# Side-chain edits in a nanobody designed against All7355

Target, the All7355 protein from Nostocales: MTDWNQKQERFLQYNIPTRLGHLATNLARIKSFCDDVTPQDVVASLLKESLYFIEWTVPNMVQTDVDQAAQIVELGRALTRWLFNWEKIRSDSTALTQVQTEVSLWSQRVLDMSGLLSESTALA

Starting nanobody: EVQLVESGGGLVQPGRSLTLSCAASGFTVSDTAMGWYRQAPGKQRELVAAIILSLKDYADSVKGRFTISRDNAKNSIYLQMNSLRPEDTALYYCAAFDDDRGTLYWGQGTQVTVSS

In silico complex, binder last:
């Protein structure tokens, strides 16, 4: 059983860029695991965890960048549709490929929003 | 034991409203991704509305007419259906995501029939 209280406490210690970095990492992991034939709920678990990251981050984003917050809410709606349709998606190769493409694009957009790549370049 | 019990279905005229209820037991609705699905005769089951944490999402065909909500004190979710149309006729299912299995629990369904 996942201890969401402990995860939340740790996650809320991060600033917004770091929280978005974790979200982007989960999205990249979802893309990678879409090809995994295991019967486990790894992708479903990552989808749900990503929705928690969104819930924990959007309130702070609204105070500083409402347009980015709206995009993250849009991502949350897509993740919700994927979670609720996951069994159907994973058994339909066309639907699965579309999800892989969309989640890859979202992962890059979220990483760009985070500024971590630009920050990393500046520190080098 | 997880149970989902839908109620509130019935026969209504086009343009009228209905509220569906889903009482949950064996888990807490506030911690669970939940939704409403519907299945018309000869059609595939489709997601109508979903709620997880503070996020809500709807099928395009019901946006602006249907509202999903949650009452944590009653451990229940609801579907307010306004401006009902004949094409909304279906068996409506409450569903809850099972974190351990990565699949959905289903209720038995409640019938909604929209007819003149």
């Amino acid at each position: 059983m996942t201890d969401w209280n402990q995860k939340q406490e740790r996650f809320l210690q991060y600033n917004i860029p770091t929280r978005l970095g974790h979200l982007a990492t989960n999205l990249a992991r979802i893309k990678s695991f879409c090809d995994d034939v295991t019967p486990q709920d790894v992708v479903a678990s990552l989808l749900k965890e990503s929705l928690y990251f969104i819930e924990w981050t959007v309130p702070n984003m609204v105070q500083t960048d409402v347009d980015q917050a709206a995009q993250i809410v849009e991502l949350g709606r897509a993740l919700t549709r994927w979670l609720f349709n996951w069994e159907k998606i994973r058994s339909d190769s066309t639907a699965l490929t579309q999800v892989q493409t969309e989640v890859s694009l979202w992962s890059q957009r979220v990483l760009d929003m985070s500024g971590l790549l630009s920050e990393s370049t500046a520190l080098a | 034991e997880v149970q989902l019990v839908e109620s509130g279905g019935g026969l209504v005229q086009p343009g009228r409203s209905l509220t569906l209820s889903c009482a949950a037991s064996g888990f807490t609705v506030s911690d669970t991704a939940m939704g409403w699905y519907r299945q018309a005769p000869g059609k595939q089951r489709e997601l109508v509305a979903a709620i997880i944490l503070s996020l809500k999402d709807y099928a395009d065909s019901v946006k602006g007419r249907f509202t999903i909500s949650r009452d944590n004190a009653k451990n229940s979710i609801y579907l307010q259906m306004n401006s009902l149309r004949p094409e909304d006729t279906a068996l409506y299912y409450c569903a809850a995501f099972d974190d351990d299995r990565g699949t959905l629990y289903w209720g038995q369904g409640t019938q909604v029939t929209v007819s003149s």

The site is a mostly helical surface. Target residues Lys48, Leu51, Tyr52 and Glu55 form one side, and Gly76, Arg77, Arg81, Leu83, Phe84 and Glu87 the other. None of these binders has been made or assayed, so all structures and binding effects are predictions.

Each trial edits the template, meaning the best design so far, and is compared with it. Edits always refer to the binder, and numbering is sequential along each chain, with no antibody scheme applied.

## 1. S54Y/K56S/D99R

In the binder's CDR2, Ser54 hydrogen-bonds to target Glu55 and Lys56 grazes target Arg77. In CDR3, Asp99 forms a salt bridge with target Lys48. Modeling suggests that the edits greatly loosen binding. No reliable pose emerges. Repulsion between the new Arg99 and target Lys48 is plausible, although the other edits may contribute.

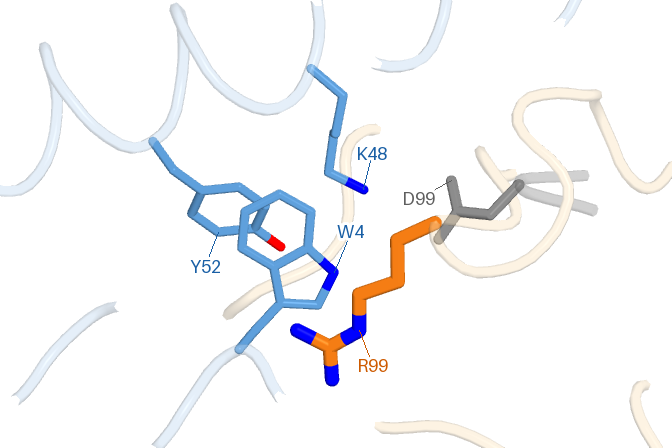
D99R beside target Trp4, Lys48 and Tyr52, with the old side chain gray, the new one orange and target residues blue. Throughout, dashed lines are the polar contacts of just the one model drawn; the discussion ignores those that don't recur across predictions.

## 2. D57N

Binder Asp57, in CDR2, lies against target Arg77 and Arg81, forming a salt bridge with the latter. With this edit, predicted binding suffers severely. The binder has no dependable placement. Asparagine keeps the shape of aspartate without its charge, which suggests that this basic patch needs a carboxylate.

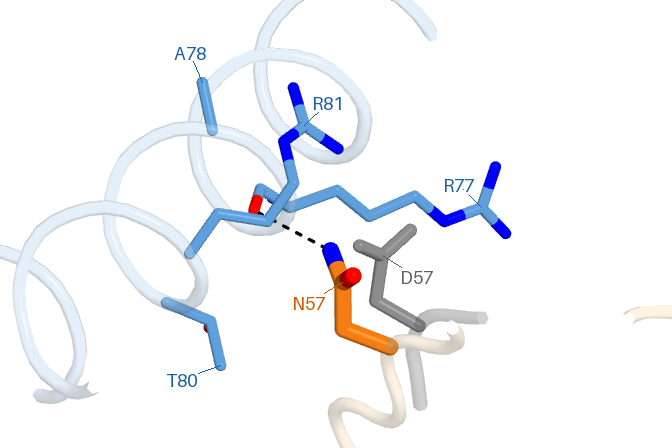
D57N with target Arg77, Ala78, Thr80 and Arg81.

## 3. D31Q/T103M

The backbone of binder Asp31, in CDR1, hydrogen-bonds to target Lys48, while CDR3 Thr103 brushes target Glu87. The mutant is expected to bind about as well as the template, which is retained. Binder Gln31 keeps the backbone bond and adds hydrogen bonds to target Asn5 and Tyr52, and binder Met103 finds no lasting partner. The added bonds may merely replace bonds to water.

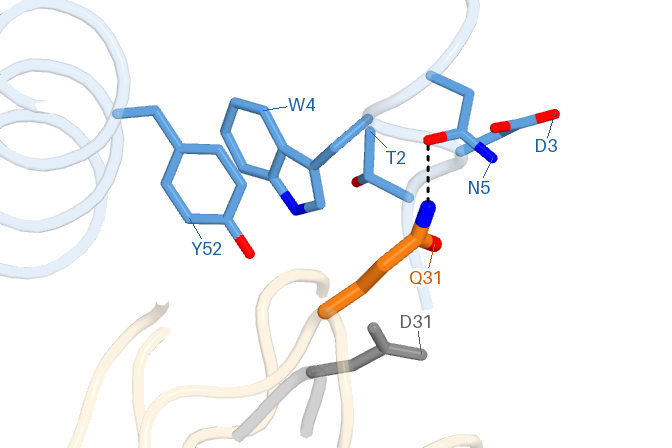
D31Q with target Trp4, Asn5 and Tyr52.

## 4. G35N/L53N/D100N

Binder Leu53, in CDR2, rests on target Tyr52 and Glu55. CDR1 Gly35 and CDR3 Asp100 only just reach target Phe84 and Asp41, respectively. In the computed evaluation, the edits hurt binding badly. No credible complex results. Lost nonpolar packing at position 53 or crowding at position 35 could be responsible.

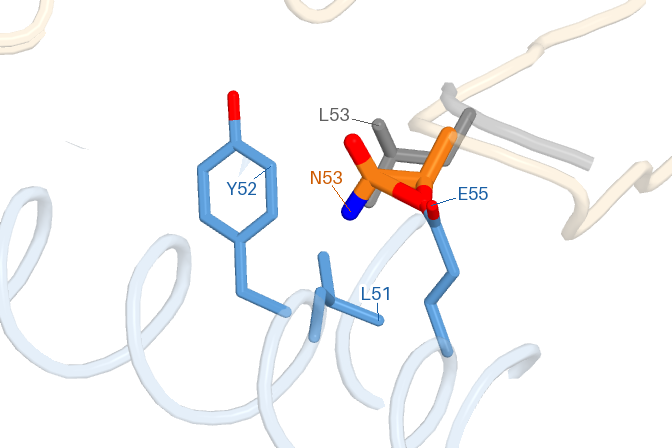
L53N with target Leu51, Tyr52 and Glu55.

## 5. G35D

Binder Gly35, which has no side chain, makes marginal contact with target Phe84. The model predicts strongly impaired binding. The pose is uncertain. Glycine probably leaves room for the target's ring, whereas aspartate, like the asparagine of trial 4, would put polar bulk against it.

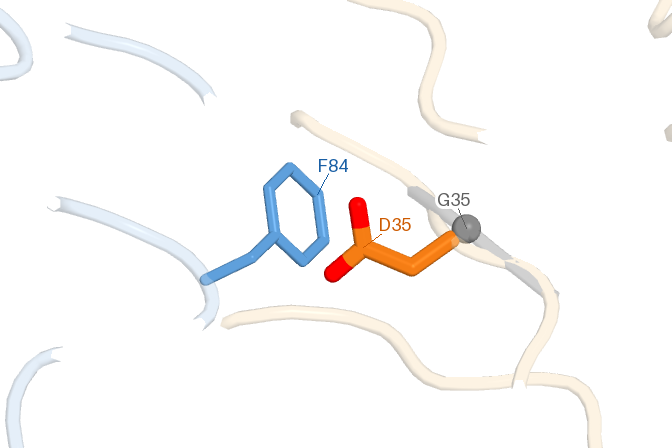
G35D laid onto the template's pose, beside target Phe84.

## 6. L53F/R101K

Binder Leu53 contacts target Tyr52 and Glu55, and CDR3 Arg101 skims target Asp41. The modeled complex suggests that the pair tightens binding, and it becomes the template. Binder Phe53 keeps both contacts and also reaches target Leu51, while binder Lys101 remains peripheral. Broader packing by the ring may help here, but neither edit is isolated.

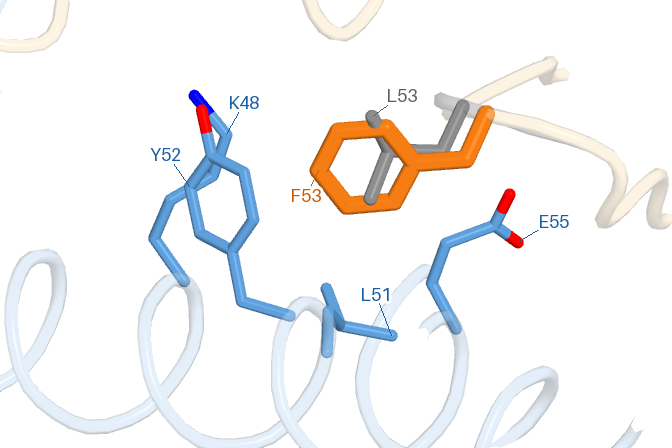
L53F with target Lys48, Leu51, Tyr52 and Glu55.

## 7. T103G

In this template, binder Thr103 lightly touches target Gln40. On removal of its side chain, predicted binding suffers. Binder Gly103 has no stable contact, and binder Lys56 loses a backbone hydrogen bond to target Arg77. Methionine is tolerated here in trial 3 without a steady contact, so added loop flexibility is a likelier cause than the lost touch.

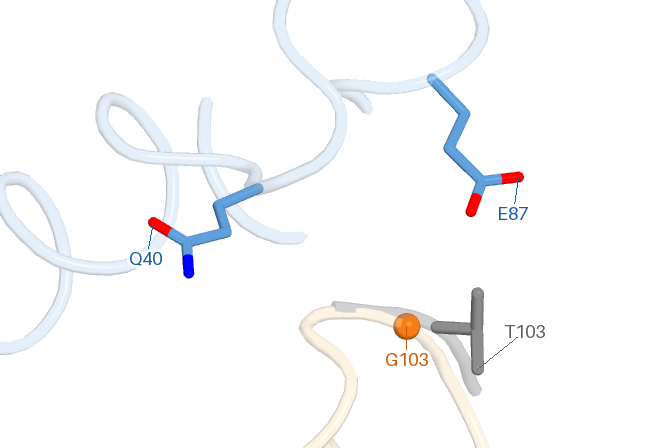
T103G with target Gln40 and Glu87.

## 8. I52F/L55F/L104N

In CDR2, Ile52 lies on target Lys48 and Leu51, and Leu55 on target Gly76 and Arg77. CDR3 Leu104 meets target Phe84. The mutant is predicted to bind far more avidly than the template and replaces it.

Binder Phe52 keeps the isoleucine's partners and adds target Thr80, while binder Phe55 spans target Leu51, Ile54, Glu55 and Gly76. The backbone of binder Asn104 hydrogen-bonds to target Glu87. Binder Ala33 and Ala95 gain contact with target Leu83 and Phe84, respectively, and framework Tyr37 moves its hydrogen bond from target Phe84 to Asn85. Binder Ser54 loses a bond to target Glu55. The two rings plausibly fill the space between the target's helices better than the aliphatic residues do, although the gain belongs to the three edits together.

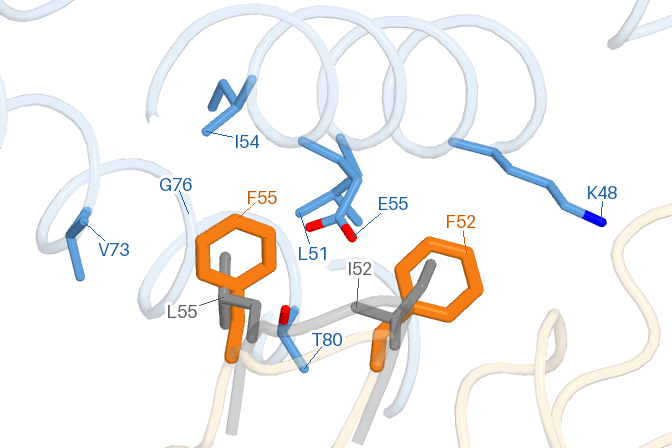
I52F/L55F with target Lys48, Leu51, Ile54, Glu55, Gly76 and Thr80.

## 9. M34W

Binder Met34, in CDR1, scarcely reaches target Phe84. As computed, the edit neither helps nor hurts binding appreciably, and it is not kept. Tryptophan is equally marginal, with some reshuffling of contacts elsewhere. This side chain probably points away from the interface.

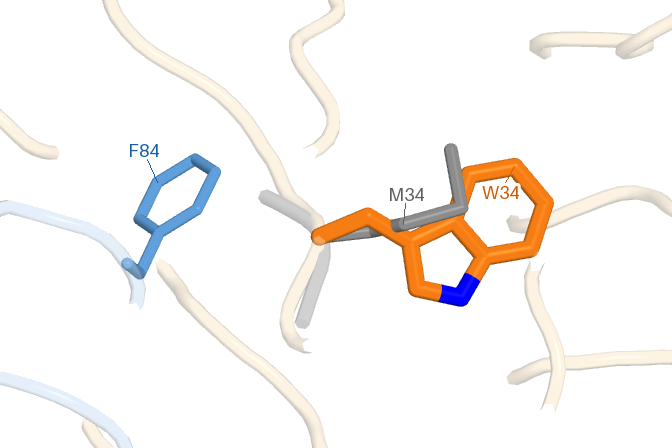
M34W beside target Phe84.

## 10. F55H/D57I/T103D

Binder Phe55 covers the patch around target Leu51 and Ile54, binder Asp57 pairs with target Arg81, and binder Thr103 now rests on target Glu87. The prediction is severely impaired binding. No pose is well defined. Isoleucine cannot form the salt bridge, which trial 2 suggests is damaging enough, and histidine may also be too polar for its patch.

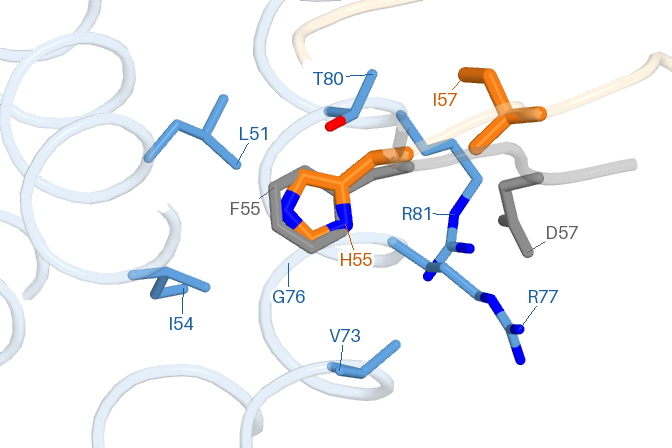
F55H/D57I with target Leu51, Ile54, Gly76, Arg77 and Arg81.

## 11. A33V/D99E/D100R

CDR1 Ala33 sits against target Leu83 and Phe84. Binder Asp99 pairs with target Lys48, and binder Asp100 grazes target Asp41. The modeled complex suggests essentially unchanged binding, and the template stands. The valine keeps both nonpolar partners, the glutamate keeps the salt bridge, and the arginine stays at the margin. Conservative edits seem tolerated at the first two positions, as does a charge reversal at the rim.

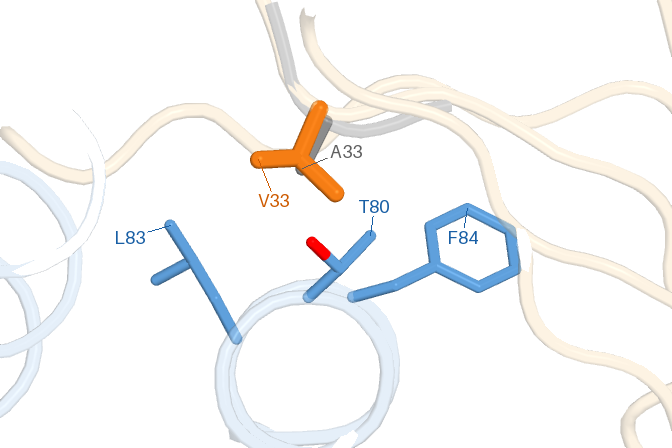
A33V with target Thr80, Leu83 and Phe84.

## 12. A33M/D99F

These edits again replace binder Ala33, next to target Leu83 and Phe84, and binder Asp99, the partner of target Lys48. Here predicted binding suffers greatly. The model cannot place the binder with confidence. Phenylalanine cannot form the ion pair and methionine may be too long for its space, but their effects cannot be separated.

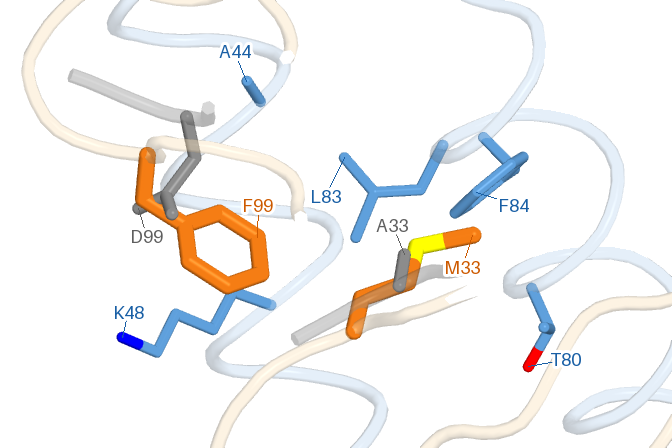
A33M/D99F with target Ala44, Lys48, Thr80, Leu83 and Phe84.

## 13. K56W/K101Y/G102E

Binder Lys56 and Lys101 brush target Arg77 and Arg90, respectively, and the backbone of binder Gly102 hydrogen-bonds to that same Arg90. The mutant is expected to bind far less avidly than the template.

The pose shifts. Binder Tyr101 lies against target Ala44 and Leu83 and hydrogen-bonds to the latter's backbone, while the tryptophan and glutamate remain peripheral. The bond to target Arg90 disappears, as do interactions of binder Asp31, Ala33 and Tyr37 with target Lys48, Leu83 and Phe84, respectively. The new contacts apparently come at the expense of more valuable ones.

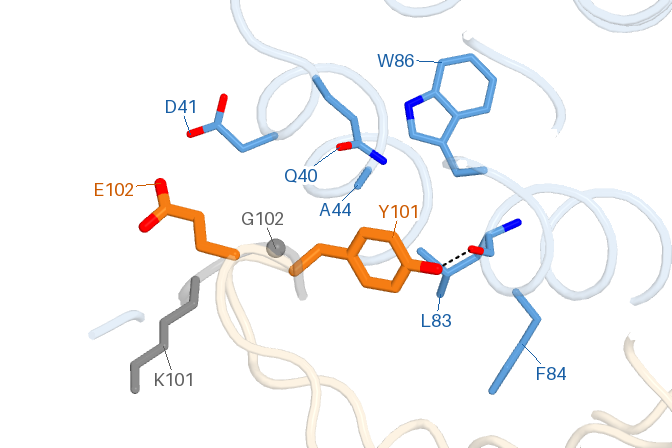
K101Y/G102E with target Asp41, Ala44, Leu83 and Phe84, the template laid onto the new pose.

## 14. F53M/A95W/N104K

Binder Phe53 contacts target Leu51, Tyr52 and Glu55. In CDR3, Ala95 abuts target Phe84 and the Asn104 backbone bonds to target Glu87. Evaluated computationally, the edits hurt binding substantially.

The methionine and tryptophan keep their predecessors' partners, and the lysine adds a salt bridge to target Glu87 and a hydrogen bond to the target's Phe84 backbone. However, framework Tyr37 loses its hold on target Phe84 and Asn85, and framework Leu47 leaves target Arg81. The bulky tryptophan may displace these neighbors, outweighing the new polar bonds.

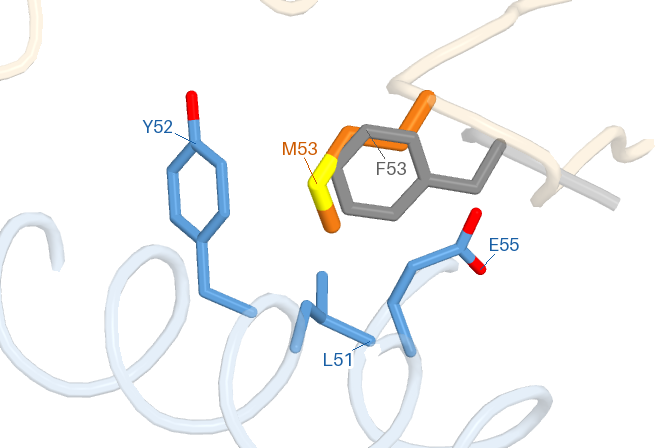
F53M with target Leu51, Tyr52 and Glu55.

## 15. A95W/F97W

Binder Ala95 touches target Phe84, and nearby binder Phe97 nestles against target Ala44, Leu83 and Trp86. The model returns greatly impaired binding. It finds no trustworthy pose. Two indole rings probably overfill this region. Trial 14 also contains A95W, which casts suspicion on that edit without isolating it.

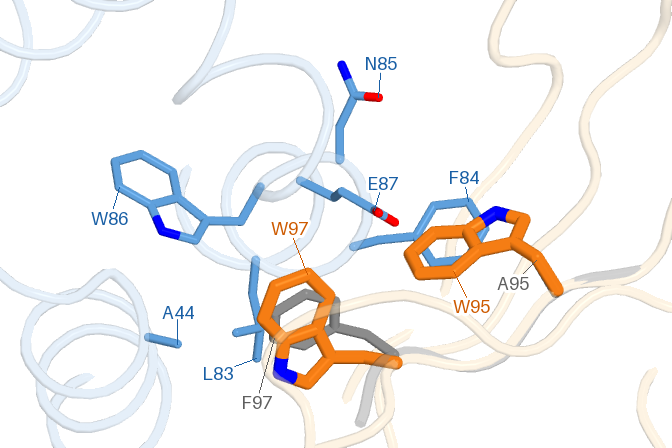
A95W/F97W laid onto the template's pose, with target Ala44, Leu83, Phe84 and Trp86.

## 16. F55E

Binder Phe55 lies across target Leu51, Ile54, Glu55 and Gly76. Modeling suggests that the edit loosens binding drastically. The binder has no settled position. Glutamate likely gives up the ring's packing while bringing a charge onto a largely nonpolar patch, next to the like charge of target Glu55.

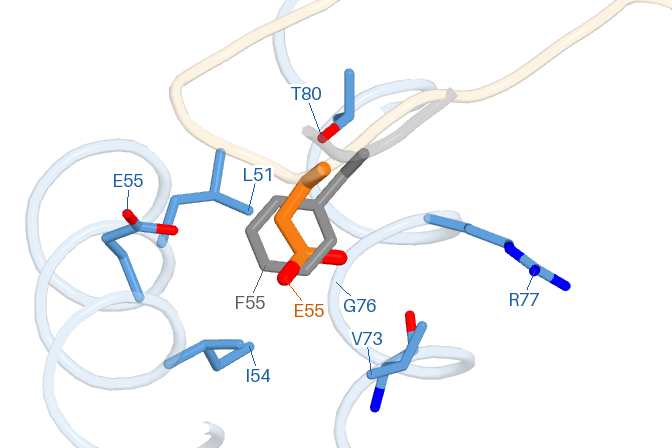
F55E with target Leu51, Ile54, Glu55, Val73 and Gly76.

## 17. F52G/F53L/N104L

Binder Phe52 contacts target Lys48, Leu51 and Thr80, and binder Phe53 covers target Leu51, Tyr52 and Glu55. Binder Asn104 bonds through its backbone to target Glu87. For this combination, predicted binding suffers heavily. No convincing complex forms. Both leucines occur in the starting design, which does adopt a pose, so a cavity left by glycine is the likeliest cause.

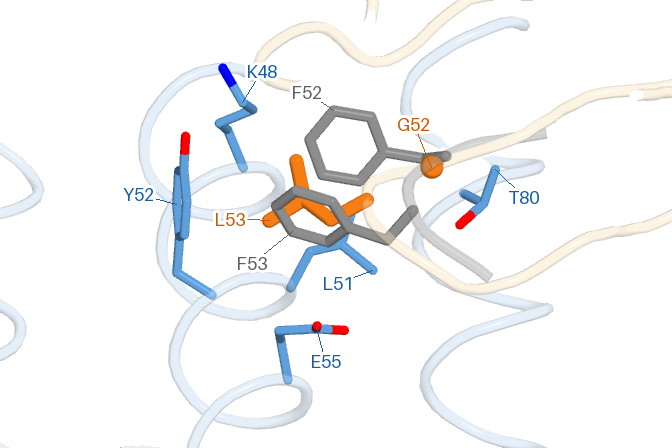
F52G/F53L with target Lys48, Leu51, Tyr52, Glu55 and Thr80.

## 18. D57T/D99E/T103N

Binder Asp57 and Asp99 form salt bridges with target Arg81 and Lys48, respectively, and binder Thr103 leans on target Glu87. The mutant is predicted to bind much less avidly than the template. Its placement is unreliable. Since D99E is tolerated in trial 11, the loss of charge at position 57 is the leading explanation, consistent with trials 2 and 10.

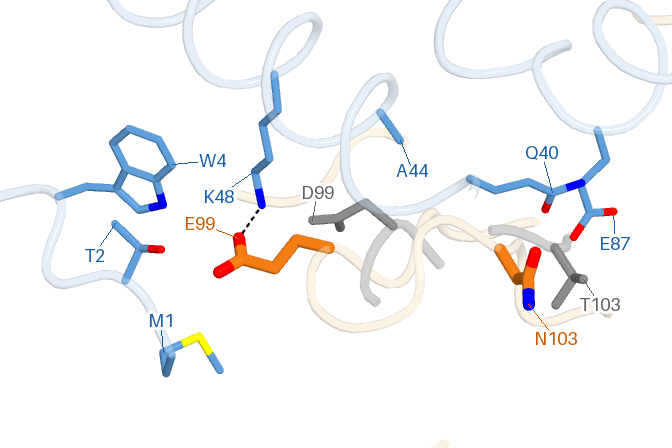
D99E/T103N with target Trp4, Gln40, Ala44, Lys48 and Glu87.

## 19. F53L

Binder Phe53, on target Leu51, Tyr52 and Glu55, reverts to the starting leucine. In the computed evaluation, the edit helps binding, and it is carried forward. Leucine retains the same partners, and binder Ser54 regains its hydrogen bond to target Glu55. Binder Phe52 trades target Thr80 for target Tyr52 and Leu83. With rings now at binder positions 52 and 55, a smaller residue between them may let the loop seat better. The gain in trial 6 may therefore depend on its earlier neighbors, or on R101K.

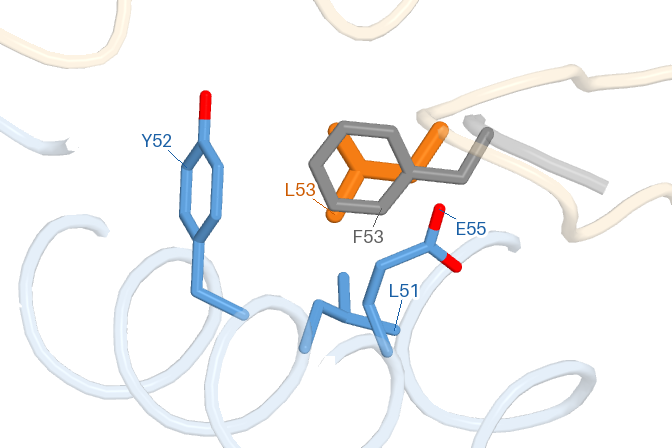
F53L with target Leu51, Tyr52 and Glu55.

## The best design and what the target favors

The design from trial 19 is the best overall. It differs from the start by I52F/L55F/R101K/L104N, is predicted to bind far better, and has a confidently modeled interface.

Final nanobody: EVQLVESGGGLVQPGRSLTLSCAASGFTVSDTAMGWYRQAPGKQRELVAAIFLSFKDYADSVKGRFTISRDNAKNSIYLQMNSLRPEDTALYYCAAFDDDKGTNYWGQGTQVTVSS

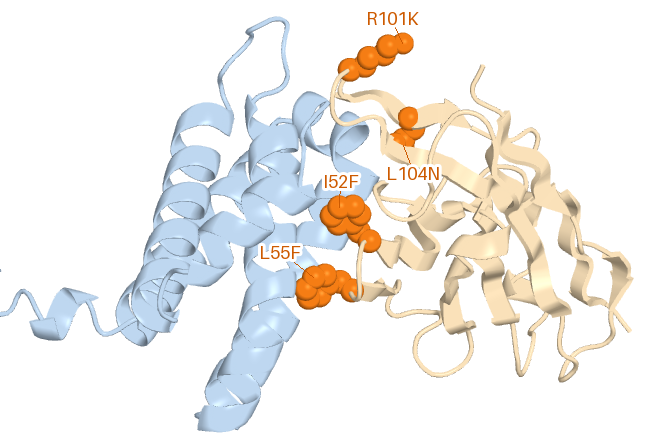
The final complex, with the target pale blue, the binder pale orange and side chains that differ from the start as orange spheres.

The predictions favor a hydrophobic CDR2 around target Leu51, with phenylalanine at binder positions 52 and 55 and, in that setting, leucine at 53. Beside them, binder Ser54 hydrogen-bonds to target Glu55. They also favor acidic residues opposite the target's basic ones. The clearest case is binder Asp57 against target Arg81, while either aspartate or glutamate at binder position 99 appears to suit target Lys48.

Around target Leu83 and Phe84, the models favor small binder residues, namely Gly35, Ala95 and alanine or valine at 33, bordered by the larger binder residues Tyr37, Leu47 and Phe97. Binder positions 31, 34 and 100 appear more permissive.

The predictions argue most directly against neutralizing binder position 57, placing an acid at 35 or 55, and putting glycine at 103. Combined edits also caution against glycine at 52, tryptophan at 95 and loss of the acid at 99. Added contacts in CDR3 are not expected to pay off when they disturb the packing around target Phe84.